# Designing a minibinder against a fimbrial protein

A histidine, the only aromatic residue in the binding site, stands at one end of a β-strand in our target, a fimbrial protein from Enterobacterales. Our 66-residue minibinder lies along that strand.

Target sequence: MLHSKKLFFTIIVIGCSIFNQTAKATQSGQTNLRLHGTIQVIECTINNGVDKEVSFGGAVGTHRIDGIRYKQSIPFEVACTNAEDSEISQLKLTIEGEKTTFDSAAVKTNIDGFGIQFQQNEKPIELNKSFYFKYNSIPNLTAVPVKDKNAELDAADFYASVKLIVEVA

Starting binder: SKLRMAIVNFDLTDGRIVRFIFFIERYTKEEAVRLFLEEKGEEFRKKEDLEMSVKMLKEWLEELYQ

All structures and binding effects here are computed, and none has been measured.

At the start, the binder's first strand pairs with the target backbone: binder M5, I7, N9 and D11 meet target I42, Q40, T38 and H36, respectively. Its second strand reaches target I165, E167 and V168, while its second helix covers target L35 and G37 to I39. Each candidate adds mutations to the working design, the best binder so far, and replaces it only by scoring above it.

## 1. M5F

What happens when a flexible methionine in the first strand becomes aromatic?

Result: M5F is predicted to be harmless, and the working design stays. Phenylalanine keeps the backbone pairing with target I42 and the packing on I42 and C44, still touches V168, and trades E167 for I88. The pose shifts, with contacts gained and lost elsewhere. This largely hydrophobic patch seems to have room for a ring.

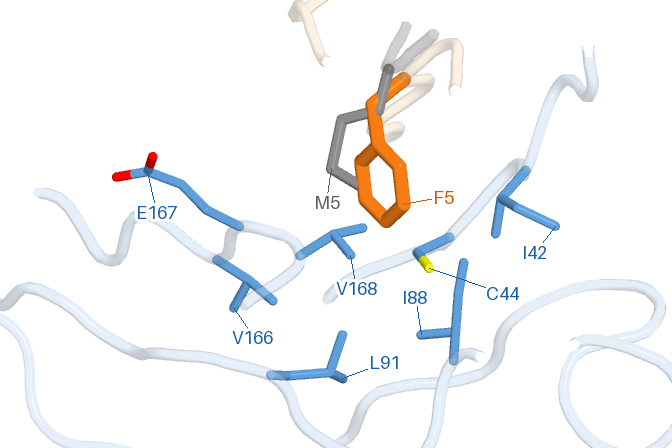
M5F beside target I42, C44, I88 and V168, with the old side chain gray, the new one orange and target residues blue. Each close-up shows one of several predicted models, with close polar atoms joined by dashes; the text follows the consensus of the predictions, so the two can differ.

## 2. F23Y/W60V

How does the binder fare with a hydroxyl added to one ring and another ring removed?

Result: The pair brings a predicted loss. Binder F23, in the second strand, rests on target I165 and E167, and W60, in the second helix, covers target G37, T38 and I39. The candidate has no reliable pose. Valine may be too small to replace tryptophan, or the hydroxyl may fit badly; we cannot separate the two.

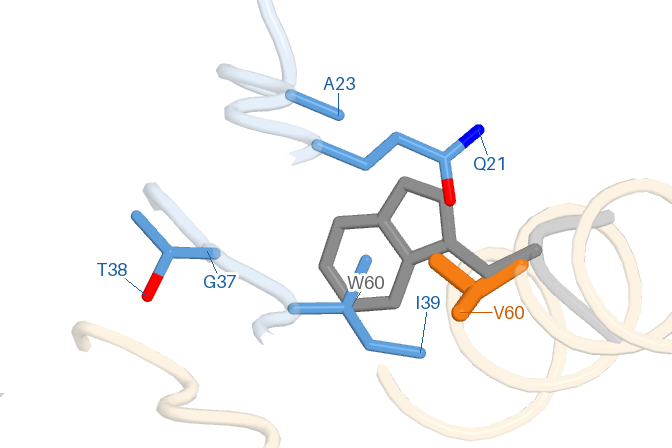
W60V laid onto the earlier design's pose, near target G37, T38 and I39.

## 3. R26Y

What does tyrosine do in place of a loop arginine?

Result: R26Y gives a large predicted gain and enters the working design. Arginine only grazes target I165, whereas tyrosine packs against I165, V166 and E167 and hydrogen-bonds to the V166 backbone. A flat ring with a polar tip plausibly suits a strand offering both nonpolar surface and backbone partners. The pose also shifts: binder L3 now pairs with target C44, binder F23 packs there too, and binder M5 exchanges target E167 and V168 for I88.

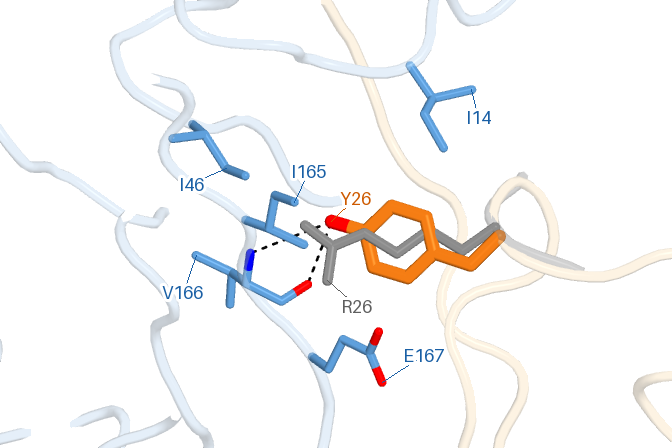
R26Y with target I165, V166 and E167, the old binder laid onto the new pose.

## 4. F10L

Does it matter whether position 10, in the first strand, is aromatic?

Result: The candidate scores level with the working design and is set aside. Phenylalanine packs on target L35, while leucine merely brushes H36 and G37. Binder R19 gains a hydrogen bond to the target S86 backbone. The ring appears to contribute little.

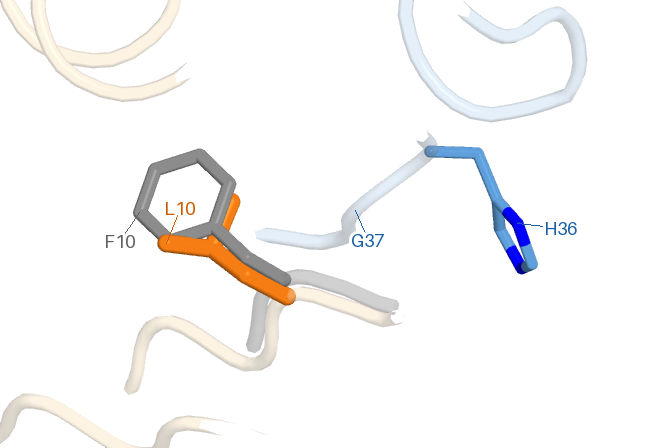
F10L near target H36 and G37, the old binder laid onto the new pose.

## 5. M5L

How does leucine compare with methionine at position 5?

Result: M5L is predicted to be harmful. Methionine pairs with target I42 and packs on I42, C44 and I88. In a different pose, leucine pairs with target Q40, two residues along the strand, and touches I42 and S86. Since phenylalanine holds the original pairing, hydrophobicity alone seems insufficient; the shorter, branched leucine may lack the reach or shape.

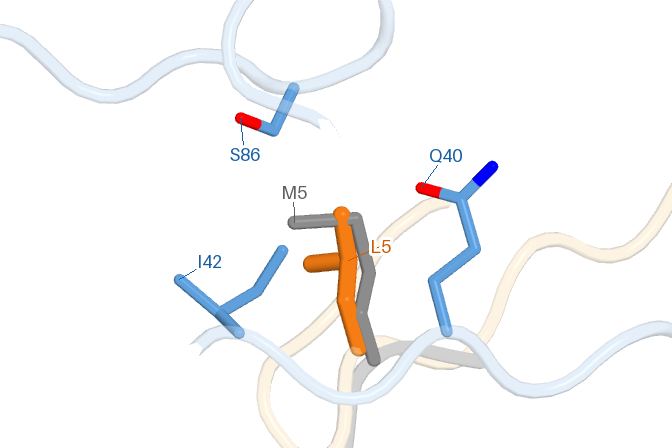
M5L with target Q40, I42 and S86, the old binder laid onto the new pose.

## 6. F10V/I21Y

What follows from shrinking one strand residue and enlarging another?

Result: There is no predicted gain or loss, so neither mutation is kept. Binder V10 gives up phenylalanine's packing on target L35. In the second strand, Y21 retains isoleucine's contact with target V168 and adds a hydrogen bond to the S86 backbone. The two effects may cancel, or both may be small.

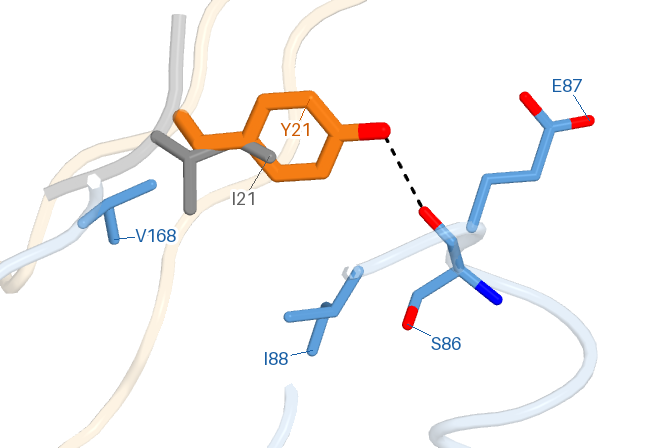
I21Y beside target S86, E87, I88 and V168.

## 7. I21M

And if position 21 takes an unbranched side chain?

Result: I21M scores above the working design and is carried forward. Methionine keeps the contact with target V168 and extends to E87, so its length and flexibility may help it span the gap between the target's strand and loop. Elsewhere, binder D11 gains a hydrogen bond to target H36, and binder D49 leaves target L35.

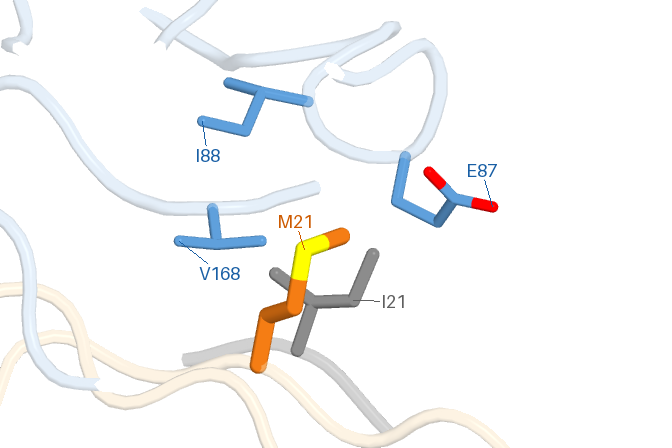
I21M beside target E87, I88 and V168.

## 8. M5F/M21Q

What if two methionines change at once, one to a ring and one to an amide?

Result: Together they are predicted to be harmless, and both methionines stay. Binder F5 reproduces methionine's contacts. Binder Q21 leaves target V168 to pack on I88 and S89 and hydrogen-bond to S89 and the E87 backbone, while a few contacts fade elsewhere. The target loop evidently offers polar partners, though this combination brings no net benefit.

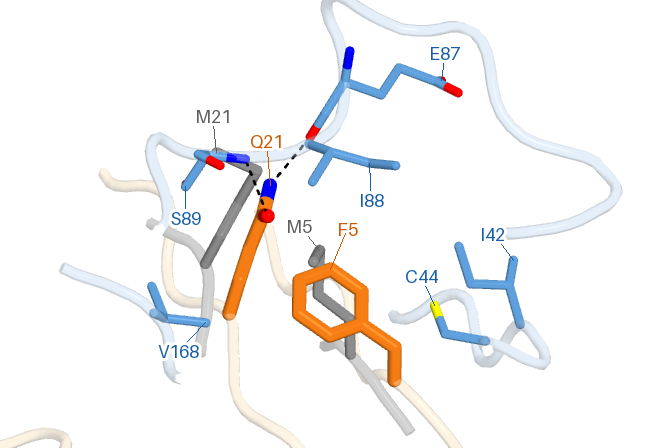
M5F/M21Q among target I42, C44, E87, I88, S89 and V168.

## 9. L3M/W60F

What comes of two conservative hydrophobic swaps?

Result: This candidate scores far below the working design, and its pose cannot be placed with confidence. Binder L3, in the opening loop, pairs with target C44, and binder W60 covers target G37 to I39. Both candidates lacking tryptophan lose a dependable pose, suggesting that its broad ring matters over the glycine, although each carries a second mutation.

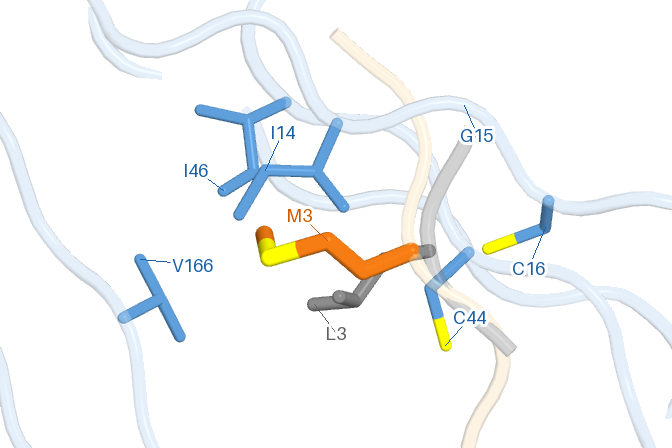
L3M laid onto the earlier design's pose, near target I14, C44 and I46.

## 10. M5N/L64N

How do two asparagines compare with two hydrophobic residues?

Result: The predicted loss is large. The pose changes, and binder N5, like leucine before it, pairs with target Q40 instead of I42, losing C44, I88 and V168. Binder L64, in the second helix, only skims target I39 and V41, and N64 still skims I39. A short polar residue at position 5 is the likelier cause, but it is not isolated.

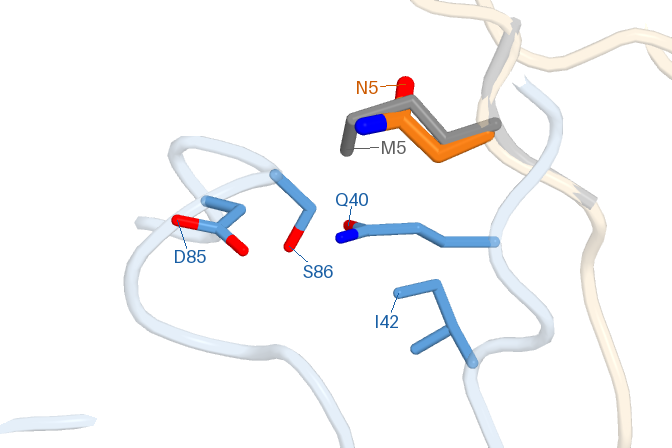
M5N with target Q40, I42 and S86, the old binder laid onto the new pose.

## 11. M5F/I7T

What happens when phenylalanine at position 5 is joined by threonine at position 7?

Result: The combination is predicted to be very harmful. The strand slips into a different pose: binder F5 pairs with target Q40 rather than I42, and binder T7 with target T38 rather than Q40. Isoleucine's packing on target I42 disappears. Because M5F is tolerated in two earlier candidates, suspicion falls on I7T, which may remove a hydrophobic contact that keeps the strands aligned.

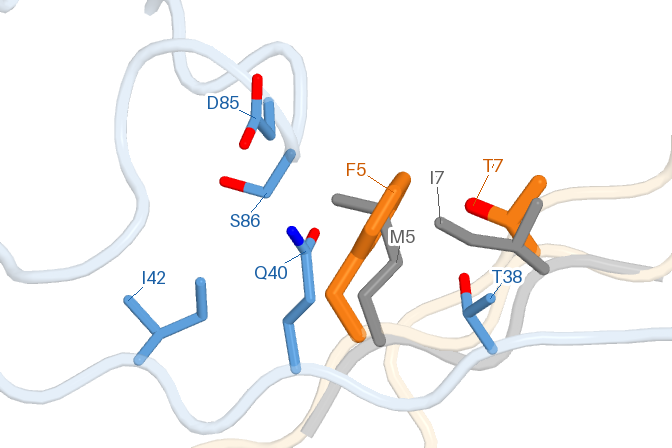
M5F/I7T with target T38, Q40, I42 and S86, the old binder laid onto the new pose.

## 12. S1F

What does a bulky residue do at the binder's N-terminus?

Result: S1F scores below the working design. Serine lightly touches target G15, C16, T45 and G49, whereas phenylalanine packs on target I46 and forms a backbone hydrogen bond with it. These added contacts do not explain the loss.

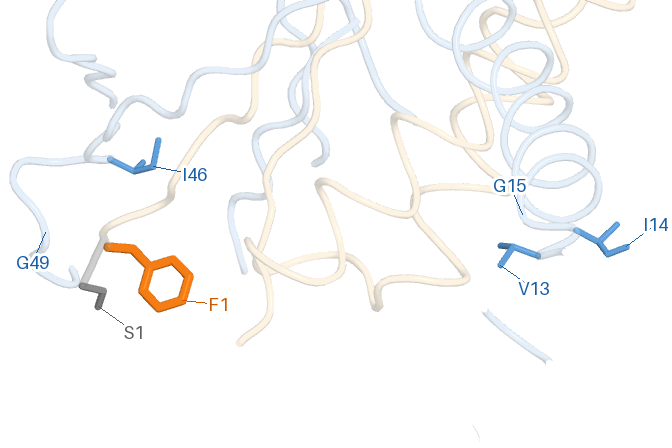
S1F near target G15, I46 and G49.

## 13. F10L

How does leucine at position 10 behave now that the binder carries M21?

Result: Again it is predicted to be harmless, and F10 stays. Both side chains only graze target H36 and G37. Binder D11 loses its side-chain hydrogen bond to target H36 at no evident cost.

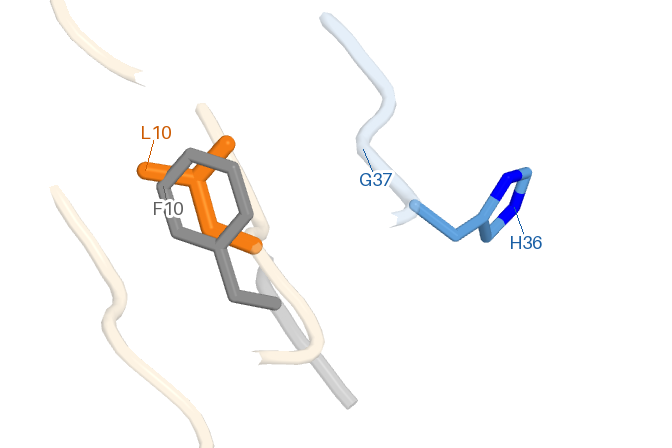
F10L beside target H36 and G37.

## 14. M52E

What if a methionine in the second helix becomes charged?

Result: The prediction hardly moves, and the mutation is dropped. Glutamate packs on target L35 just as methionine does. Its nonpolar stem may supply that contact while the charge stays in water.

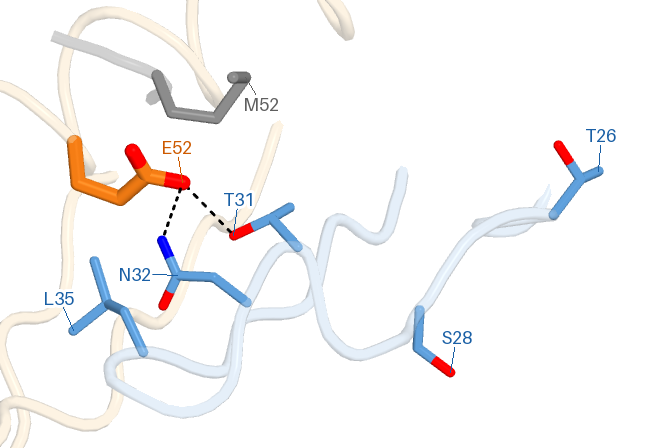
M52E near target L35, T31 and N32.

## 15. M5S/Y26V

How does the binder respond to smaller side chains at positions 5 and 26?

Result: A large predicted loss follows. Binder S5 still pairs with target I42, but packs only on V168. Binder V26 has no lasting target contact, forfeiting tyrosine's packing and its hydrogen bond to target V166. As the pose shifts, binder L3 and F23 both let go of target C44. Either mutation could contribute, since both strip away packing.

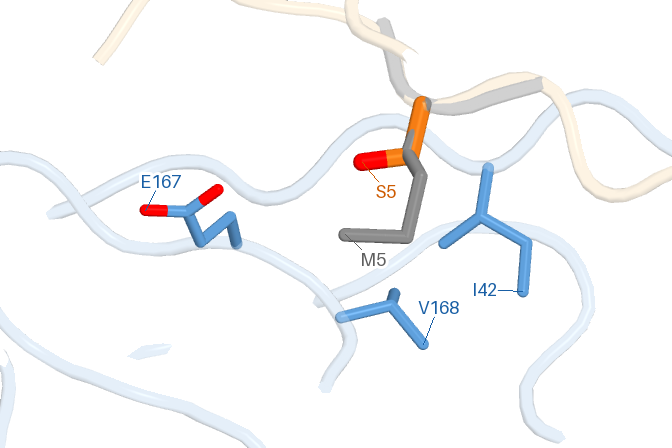
M5S with target I42, E167 and V168, the old binder laid onto the new pose.

## 16. T13E

What does glutamate do in the loop after the first strand?

Result: T13E scores alongside the working design and is not kept. Threonine packs on target L35, and glutamate moves over to R34. The opposite charges look well matched, yet no salt bridge appears, and binder D11 loses its side-chain bond to target H36.

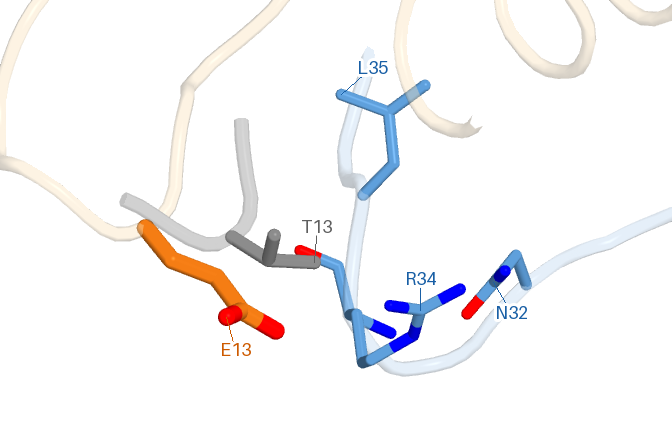
T13E beside target N32, R34 and L35.

## 17. D11N/E48M

What is the effect of removing two negative charges?

Result: The pair is predicted to be harmless and is left behind. Despite a shift in pose, binder N11 keeps aspartate's backbone and side-chain hydrogen bonds to target H36, and also packs on it. Position 48, in the second helix, makes no lasting contact either way. The histidine apparently does not need a charged partner.

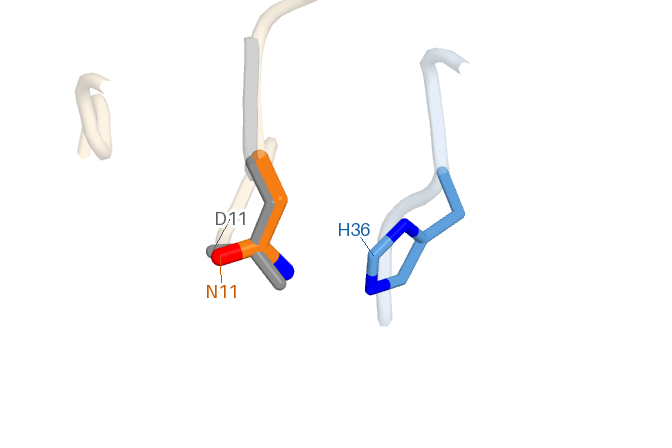
D11N beside target H36.

## 18. S53G

How does glycine fare within the second helix?

Result: Neither gain nor loss is predicted, so serine remains. Both residues sit at the fringe of target L35. Glycine often destabilizes helices, but no penalty shows here.

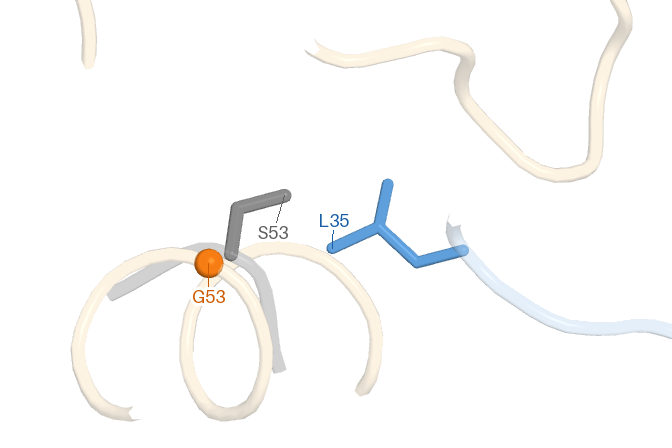
S53G near target L35.

## 19. N9E/E39K

What happens with a new acid in the first strand and a charge reversal in the first helix?

Result: The pair is predicted to be helpful and joins the working design. Binder E9 keeps asparagine's backbone pairing with target T38. Binder E39 has no steady contact, but K39 hydrogen-bonds to the backbone of target V168 and A169, at the end of the chain. Binder R19 also bonds to the target E87 backbone, and binder M21 reaches target S89. Lysine's ability to donate hydrogen bonds is the likelier explanation, though neither mutation is tested alone.

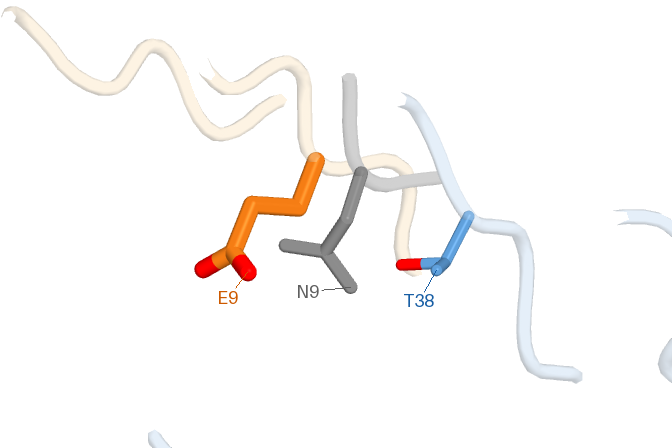
N9E beside target T38.

## What this target wants from a binder

The best design carries N9E/I21M/R26Y/E39K. It scores far above the start, and its interface is predicted with confidence.

Final binder: SKLRMAIVEFDLTDGRIVRFMFFIEYYTKEEAVRLFLEKKGEEFRKKEDLEMSVKMLKEWLEELYQ

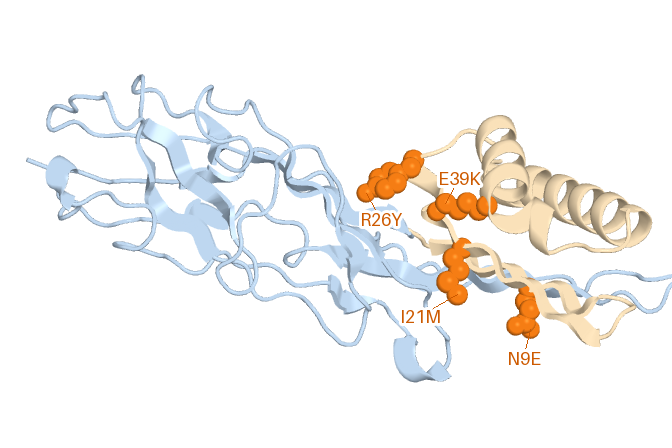
The final complex, with the target pale blue, the binder pale orange and side chains that differ from the start as orange spheres.

The predictions favor a binder strand paired along target H36 to C44, with binder positions 3, 5, 7, 9 and 11 supplying backbone hydrogen bonds. Position 5 does best with methionine or phenylalanine against target I42, C44 and I88, and position 7 appears to want a hydrophobic side chain on target I42.

Around the target's last strand, they favor tyrosine at binder position 26, the clearest single gain, and flexible methionine at 21, with F23 packing alongside. Lysine at 39 probably helps by reaching the target's terminal backbone. Binder W60 is best retained over target G37 to I39, although that evidence comes from paired mutations.

Binder positions 10, 11, 13, 52 and 53, near target R34 to G37, tolerate the changes tried. The predictions argue against leucine or, probably, small polar residues at position 5, threonine at 7, phenylalanine at 1, and smaller side chains at 26 or 60. Extra contacts alone do not ensure a predicted gain, and every candidate whose strand slips out of register scores below the working design.